Student: The target is a CoA-binding protein from candidate-phyla bacteria: MKIALFGASPRPDSLALKIQNHTISWNQTFLPINPKYEEIDGIKTYPDLTSLPEMPDLVVFMTNPQISLTLLDQVATKKVKKVWFQPGSFDDSVISKAETLGLKINTTHCILVAPQNLVEEFVNKD

The starting binder is an antibody Fv: VH: EVQLVESGGGLVQPGRSLRLSCTTSGFKFRFYAISWFRQAPGKGLEWVGFITYYSLGGTAEYAAFVKGRFTISRDDSRSIAYLQMTSLKPEDTAVYYCSRYNGGFYKPVYWGQGTLVTVSS VL: DILMTQTPLSLSVTPGQPASISCKSSQSRPNDYLKFFLYWYLQKPGQSPQLLIYEASKRSSGVPERFSGSGSGTDFTLKIRRVEAEDVGVYYCMQAVYPRPTFGQGTKVEIK

The predicted pose of the binder on its target:
């Protein structure tokens, strides 16, 4: 599966970099998004969702809720249907917008500790 | 404001059943997992179980001591979670709390005030 | 299940003196990840638990600076720089790594 991350970061010991390494260890395509960087740990980084070379199957959010709320517009434009909110990336306004957009969302699990098959089922089932 | 209020506690004889309610407000209930915890008099906090929301399968998980005696359910239209307890034993005597997880581990866990269940002959 | 072991289980402190509480996990999970899911609670007499520390070291809103948390791997510590009368109660560490949160046994803090 192809996984995009809003809020990718090159900082050592960051949760974002741990997520990058974690998903690569699953033999999955990782698509980091952060307009501040051209590359993170050897992986081409993109300024926004619309500039990705491939359609992601899952969009993961590591941004604060105010930024997450804005970035949902890009999710709607790209017609991505499945969104994974990391802890701290959402509030009720973000949930309300995601609901209005008809998205399948995760607000319970952290991708670093969720079983890989749970994430695969989330992506593969409607 | 996020609120959780437990109700349905009381005195019950061993072997009987009791259903606790967790009435919630101030958040999008259908998008949150709900946990139950308990605390026996003079003892520490203990996790009872939780229920996920429907986008994650709507499944429940339980602590080992439950051994099939308790069932957690939810009514998303009313924003209420339930703890159905059967085959109650004196060691189930406790204050029962419901709590909302914040989708992980960066946010405060919101707690109700608790409801006392006393299992006694 | 991840077991959380607190020491000491009881602590009697002269007002104004420091207090320190240890919490150790049984370690069946990645050690660096545990700190992001490590919480400290205070339960004052007759009250529900209230959050003091999240992510092992971050103070919750309104928590005085005399409370600090630290640790990584399997070993975590809560410190109170100068204990005050309002700090009396039972302190719990909790891990909340999916799917099963577990608590330490609690540490009762009293003023002597």
């Amino acid at each position: 599966m192809k996984i995009a991350l809003f809020g990718a970061s090159p900082r050592p010991d960051s949760l974002a970099l741990k997520i990058q390494n974690h998903t690569i260890s699953w033999n999955q395509t990782f698509l980091p998004i952060n307009p501040k960087y051209e590359e993170i740990d050897g992986i081409k980084t993109y300024p926004d969702l619309t500039s990705l070379p491939e359609m992601p199957d899952l969009v993961v959010f590591m941004t604060n809720p105010q930024i997450s709320l804005t970035l949902l517009d890009q999710v709607a434009t790209k017609k991505v249907k499945k969104v994974w909110f990391q802890p701290g990336s959402f509030d009720d306004s973000v949930i309300s917008k995601a609901e209005t957009l008809g998205l399948k969302i995760n607000t319970t699990h952290c991708i670093l500790v969720a079983p890989q098959n749970l994430v695969e089922e989330f992506v593969n089932k409607d | 404001e996020v609120q959780l209020v437990e109700s349905g506690g009381g005195l019950v004889q061993p072997g009987r059943s009791l259903r606790l309610s967790c009435t919630t407000s101030g958040f999008k209930f259908r998008f949150y997992a709900i946990s139950w915890f308990r605390q026996a008099p003079g003892k520490g906090l203990e996790w009872v179980g939780f229920i996920t929301y429907y986008s994650l399968g709507g499944t429940a998980e339980y602590a080992a001591f439950v051994k099939g005696r308790f069932t957690i359910s939810r009514d998303d239209s009313r924003s209420i979670a339930y703890l159905q307890m059967t085959s109650l034993k004196p060691e189930d005597t406790a204050v029962y709390y419901c709590s909302r997880y914040n989708g992980g581990f960066y946010k405060p866990v919101y707690w109700g005030q608790g409801t006392l269940v006393t299992v006694s002959s | 299940d991840i077991l959380m072991t607190q020491t000491p289980l009881s602590l009697s402190v002269t007002p104004g003196q420091p207090a320190s509480i240890s919490c150790k996990s049984s370690q069946s999970r990645p050690n660096d990840y545990l700190k992001f899911f490590l919480y400290w609670y205070l339960q004052k007499p007759g009250q529900s638990p209230q959050l003091l520390i999240y992510e092992a070291s971050k103070r919750s809103s309104g928590v005085p600076e005399r409370f600090s948390g630290s640790g990584s791997g399997t070993d975590f510590t809560l410190k109170i720089r100068r204990v005050e009368a309002e700090d009396v109660g039972v302190y719990y560490c909790m891990q909340a790594v999916y799917p099963r949160p577990t608590f330490g046994q609690g540490t009762k803090v009293e003023i002597k």

How does it sit?

Tutor: Nothing here is measured: structures and binding effects are all model predictions. H: and L: mark the binder's heavy and light chains, numbered sequentially; unprefixed residues are the target's. Heavy-chain loops cover the helical residues D92, I95, S96 and E99 and the stretch from I105 to H109. The light chain meets L15, K18, C110, L112 and V113. We compare each variant with the incumbent, the best design so far.

Student: Take H:F31Y + H:S55R + H:G103K + L:F36L. H:F31 rests on I95, E99 and I105, and L:F36 on L15 and K18; H:S55 grazes I105, and H:G103 grazes F90. Is this variant predicted to bind worse than the start?

Tutor: Yes, far worse. No reliable pose emerges, so no contacts can show which swap is responsible.

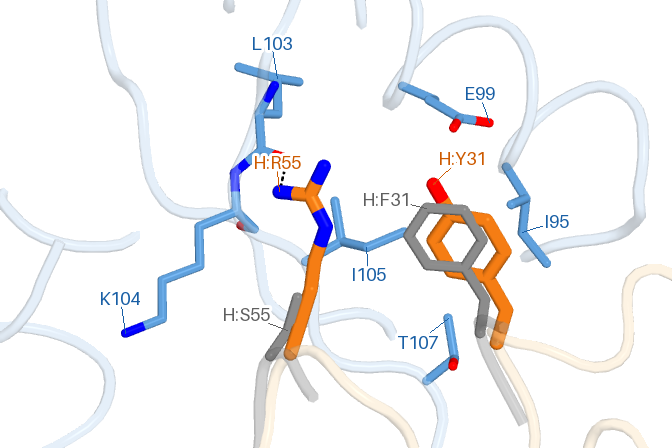
H:F31Y and H:S55R near I95, E99 and I105, with old side chains gray, new ones orange and target residues blue. Here and below, any dashes link polar atoms that lie close in one sampled model; only those that persist from model to model count as bonds in the text.

Student: Consider H:G103R + L:F36L + L:V97I. The first two positions sit as before, and L:V97 touches V113. What happens to predicted binding?

Tutor: It weakens. H:R103 reaches F90 and D91, but L:L36 keeps only L15, L:I97 has no steady partner, and H:K28 loses its salt bridge to E99. Those losses may outweigh the arginine's gain.

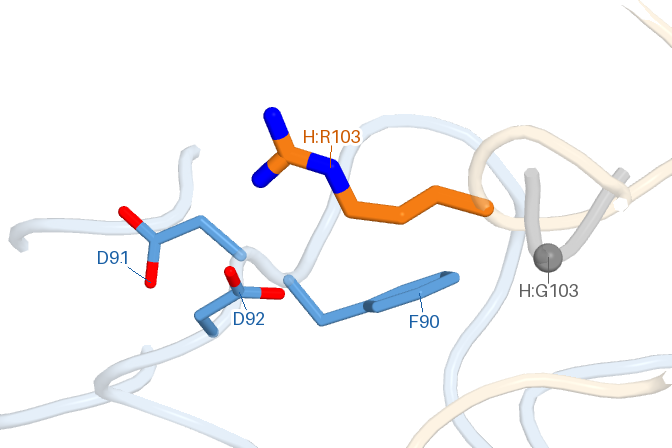
H:G103R beside F90, D91 and D92, with the old binder superimposed on the new pose.

Student: In H:K28F + H:Y106V + L:Y33W, the original lysine bonds to S96 and E99, H:Y106 has no stable contact, and L:Y33 lies against K18 and L112. Should this bind less or more avidly?

Tutor: Much less avidly, the model says, and it finds no trustworthy pose. Phenylalanine cannot make the lysine's polar bonds, though either other swap could matter too.

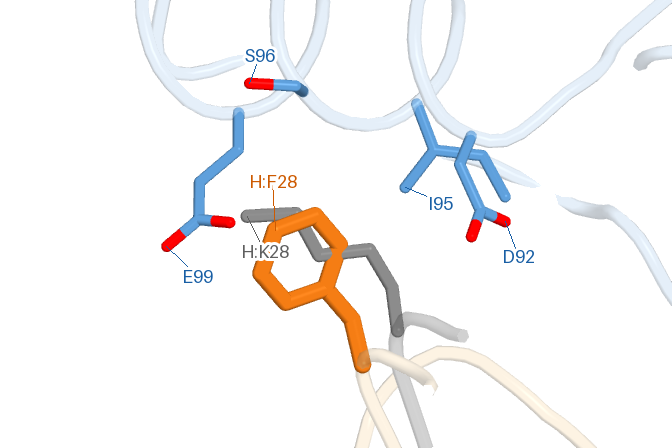
H:K28F with D92, I95, S96 and E99.

Student: H:F31L + L:Y33W + L:F37E replaces the rings on I95, on K18 and L112, and on C110 and V113, respectively. Tell me if that compromises predicted binding.

Tutor: Yes, severely, and the pose is again uncertain. Glutamate probably suits the nonpolar C110 and V113 poorly. L:Y33W is also suspect, appearing in both this variant and the previous one.

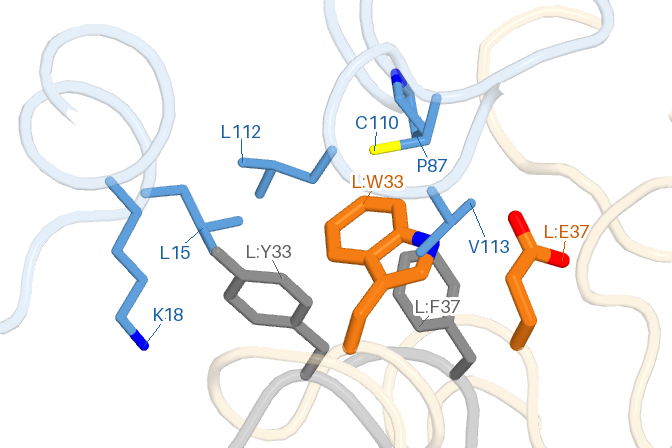
L:Y33W and L:F37E among K18, C110, L112 and V113.

Student: Now H:S55L + H:L56Q + L:Y33I. H:S55 only brushes the target, H:L56 leans on T108, H109 and F122, and L:Y33 on K18 and L112. Is this computed to bind worse than the incumbent?

Tutor: No, it's better, and all the swaps carry forward. The pose shifts, costing H:K28 its salt bridge. H:L55 meets E99 and I105, making a backbone hydrogen bond with I105. H:Q56 hydrogen-bonds to N106, T108 and the T107 backbone, while L:I33 nestles against L112 and V113. Plausibly an amide suits the polar stretch and isoleucine the greasy patch, but their contributions can't be separated.

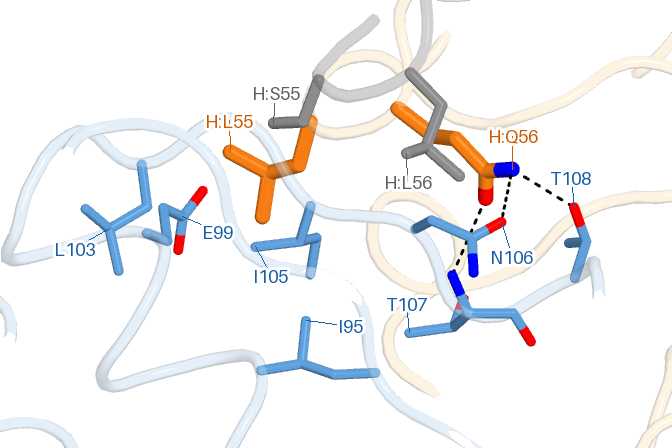
H:L56Q and H:S55L along I105, N106, T107 and T108, with the old binder superimposed on the new pose.

Student: What does H:F31Y + H:F50W + L:F37Y do in the model? H:F31 now spans D92, I95, S96 and E99, H:F50 skims T108 and H109, and L:F37 touches P87 and C110.

Tutor: It greatly weakens binding. H:Y31 adds a hydrogen bond to E99 and the other rings keep their partners, but H:L55 loses E99 and its backbone bond to I105. The bulkier rings may nudge that loop away.

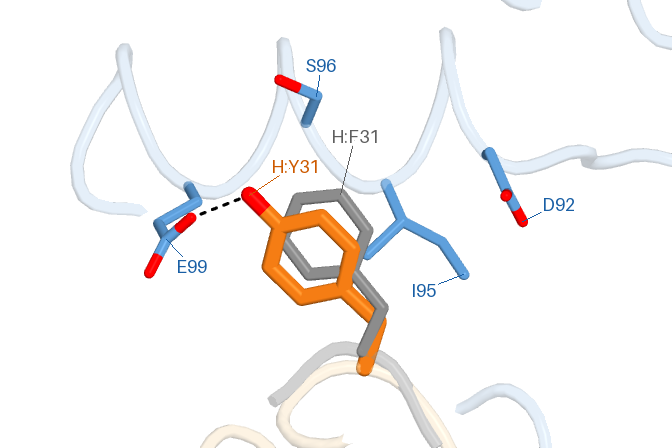
H:F31Y facing D92, I95, S96 and E99.

Student: With H:F50S + H:Y106L, we replace the ring skimming T108 and H109 and a tyrosine now resting on P87. Is expected binding less or more avid?

Tutor: Far less avid. Neither new residue holds a contact, and H:L55 loses the same interactions. Perhaps the original rings support the loops' shape.

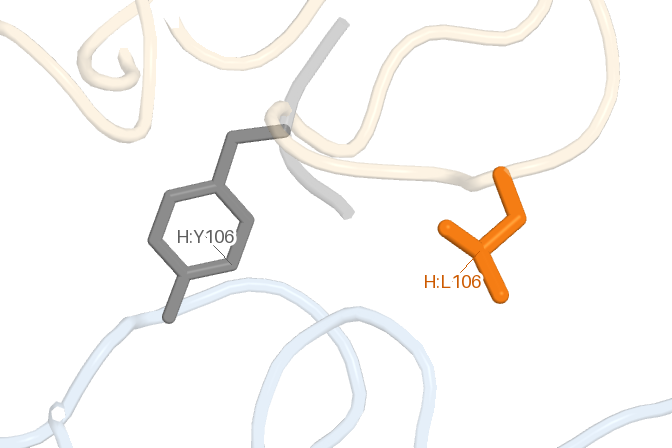
H:Y106L, with the old binder superimposed on the new pose and no target residue near enough to draw.

Student: Next is H:T52N + H:G103R. The threonine hardly reaches T108, and the glycine hardly reaches F90. Is predicted binding compromised?

Tutor: No, it's greatly strengthened, and this becomes the incumbent. H:N52 hydrogen-bonds to T108. H:R103 lies against F90 and D91 and forms a salt bridge with D92, while H:Q56 adds bonds to the I105 and T108 backbones. Arginine can both cover a ring and pair with an acid. The earlier H:G103R variant lacked that bridge, so any benefit seems to depend on the pose and accompanying swaps.

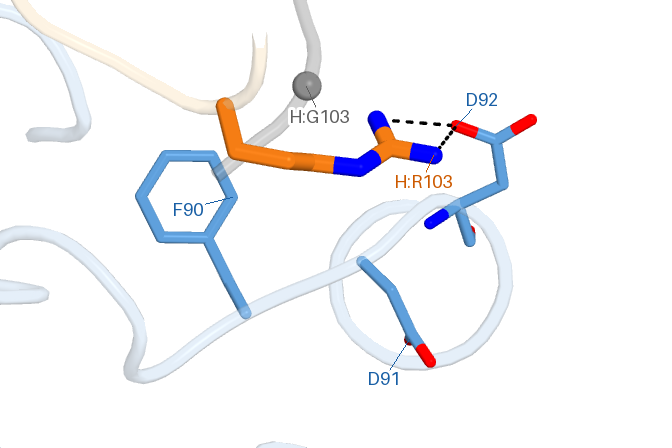
H:G103R alongside F90, D91 and D92.

Student: Take H:F31R + H:F105H + H:Y106A. H:F31 covers D92, I95 and S96, H:F105 sits on P87, and H:Y106 now just brushes T108 and H109. Is the prediction worse than the incumbent's?

Tutor: Yes, much worse. H:R31 bonds to S96 and E99 but leaves D92 and I95. H:H105 gives up P87, and H:A106 touches T108. The new salt bridge apparently cannot repay the loss of those rings.

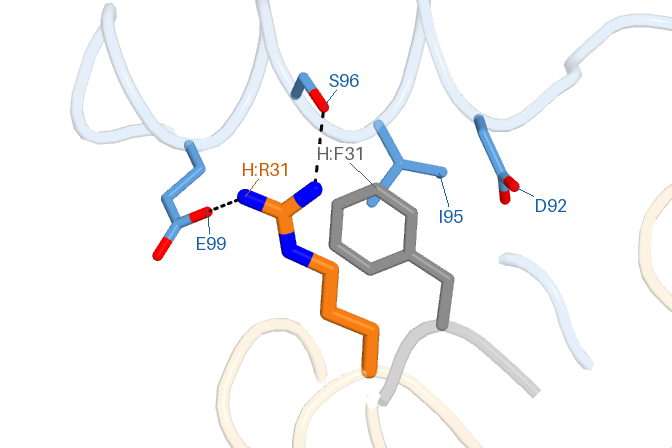
H:F31R near D92, I95, S96 and E99.

Student: What about H:F31Y + H:Y54P + H:Y101R + L:V97I? H:F31 sits as before, neither tyrosine has a lasting contact, and L:V97 touches V113. What does that do to computed binding?

Tutor: It strengthens it, and these swaps are kept. H:Y31 retains the phenylalanine's contacts and hydrogen-bonds to E99. H:P54 and H:R101 make no steady contact, and L:I97 only grazes V113. The hydroxyl may help, but H:F31Y also appeared in much weaker variants, so indirect effects of the other swaps could matter as much.

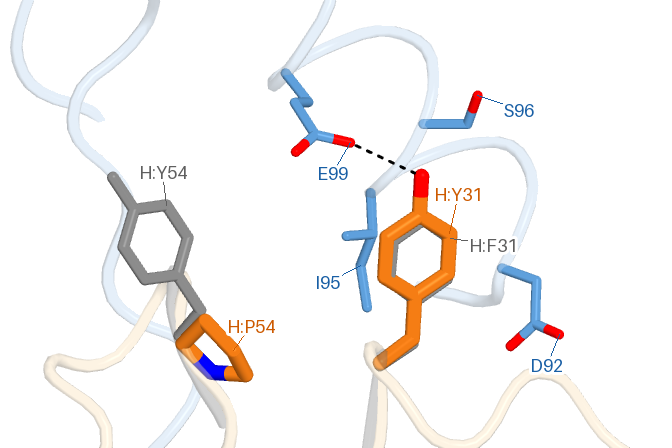
H:F31Y and H:Y54P, shown with D92, I95, S96 and E99.

Student: In H:Q56Y + L:Y98N, we swap the glutamine bonded to I105, T107 and T108, and the tyrosine lying on T108 and H109. Less or more avid, by prediction?

Tutor: Far less, with no dependable pose. Tyrosine probably cannot reproduce the amide's hydrogen-bond network, although losing the light-chain ring may contribute.

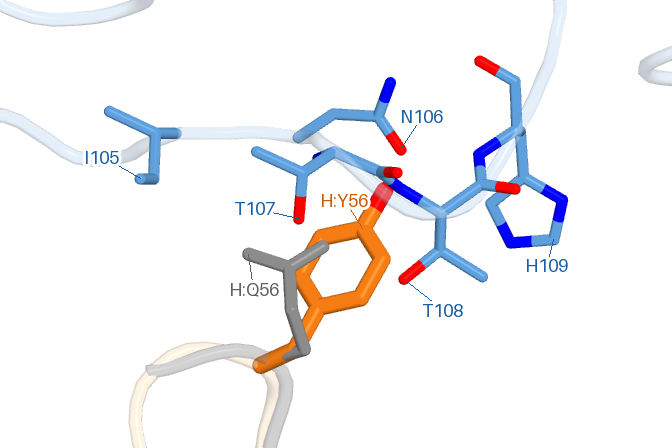
H:Q56Y by I105, N106, T107 and T108, with the variant superimposed on the earlier pose.

Student: Consider H:Y53S + H:G104W + H:F105W. H:Y53 contacts I95 and hydrogen-bonds to T107, H:G104 skims P87 and G88, and H:F105 rests on P87. Tell me if modelled binding suffers.

Tutor: Yes, badly. H:W104 gains packing and a backbone bond with G88, but H:S53 holds nothing and H:W105 scarcely reaches P87. H:Y31 also loses its bond to E99, and H:Q56 its bond to I105. The new contact seems to be poor compensation.

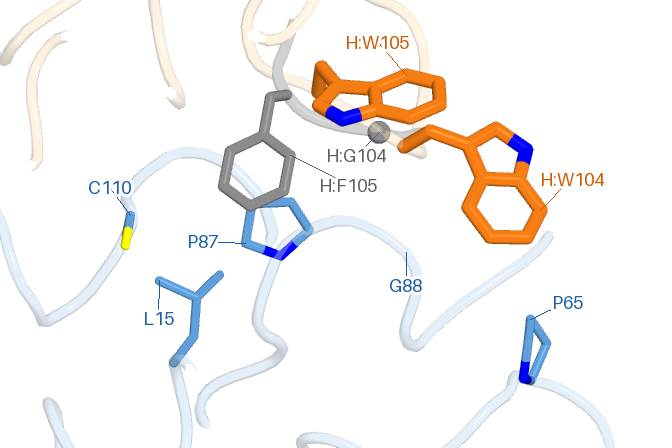
H:F105W and H:G104W near P87, G88 and C110.

Student: Now H:Y31S + H:R103Y + H:G104Y + L:I33K. H:Y31 covers the helix, H:R103 engages F90 and D92, H:G104 skims P87 and G88, and L:I33 meets L112 and V113. Is it expected to bind worse?

Tutor: Yes, far worse, and no convincing pose remains. Losing the salt bridge, shrinking the helix contact and placing a charge on a nonpolar patch are all plausible causes.

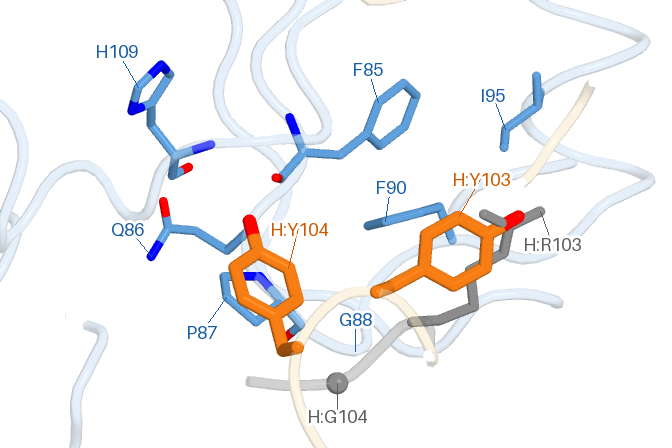
H:G104Y and H:R103Y near P87, G88 and F90, with the variant superimposed on the earlier pose.

Student: What does H:Y31L + H:F105Y + L:Y98L do to predicted binding? The original rings touch D92, I95, S96 and E99; P87; and T108 and H109, respectively.

Tutor: Nothing notable; binding holds steady and the incumbent stays. H:L31 keeps only D92 and L:L98 only T108, while H:Y105 retains P87 and adds L15. That gain may offset the losses, or the lost contacts may matter little.

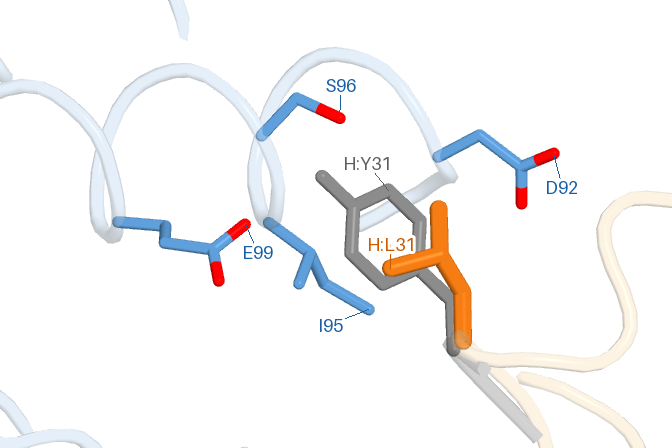
H:Y31L beside D92, I95, S96 and E99.

Student: Which design is best overall?

Tutor: The one carrying H:F31Y + H:T52N + H:Y54P + H:S55L + H:L56Q + H:Y101R + H:G103R + L:Y33I + L:V97I. It has a confidently modelled interface and is predicted to bind far better than the start: VH: EVQLVESGGGLVQPGRSLRLSCTTSGFKFRYYAISWFRQAPGKGLEWVGFINYPLQGGTAEYAAFVKGRFTISRDDSRSIAYLQMTSLKPEDTAVYYCSRRNRGFYKPVYWGQGTLVTVSS VL: DILMTQTPLSLSVTPGQPASISCKSSQSRPNDILKFFLYWYLQKPGQSPQLLIYEASKRSSGVPERFSGSGSGTDFTLKIRRVEAEDVGVYYCMQAIYPRPTFGQGTKVEIK

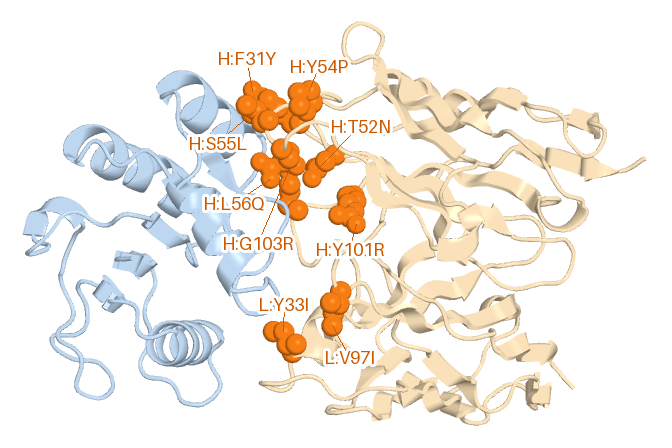
The final complex, with the target pale blue, the binder pale orange and the changed side chains as orange spheres.

Student: So what does this target want from a binder?

Tutor: The predictions favor hydrogen-bonding partners along I105 to T108: amides at H:52 and H:56, and tyrosine at H:53. They favor arginine at H:103, placed to reach both F90 and D92. Against the helix they favor tyrosine at H:31, though leucine can be tolerated, with H:Y32 bonding to D92 and H:R30 and H:L55 meeting E99. Nonpolar side chains suit the rest: phenylalanine or tyrosine at H:105 on P87, L:I33 on L112 and V113, L:F37 on C110 and V113, and L:F36 on L15.

They disfavor charges on that nonpolar patch, tryptophan at L:33, big rings at H:56 or H:104, and replacing H:F50 or H:Y106, despite their sparse contacts. Every swap came in combination, so these preferences remain inferences.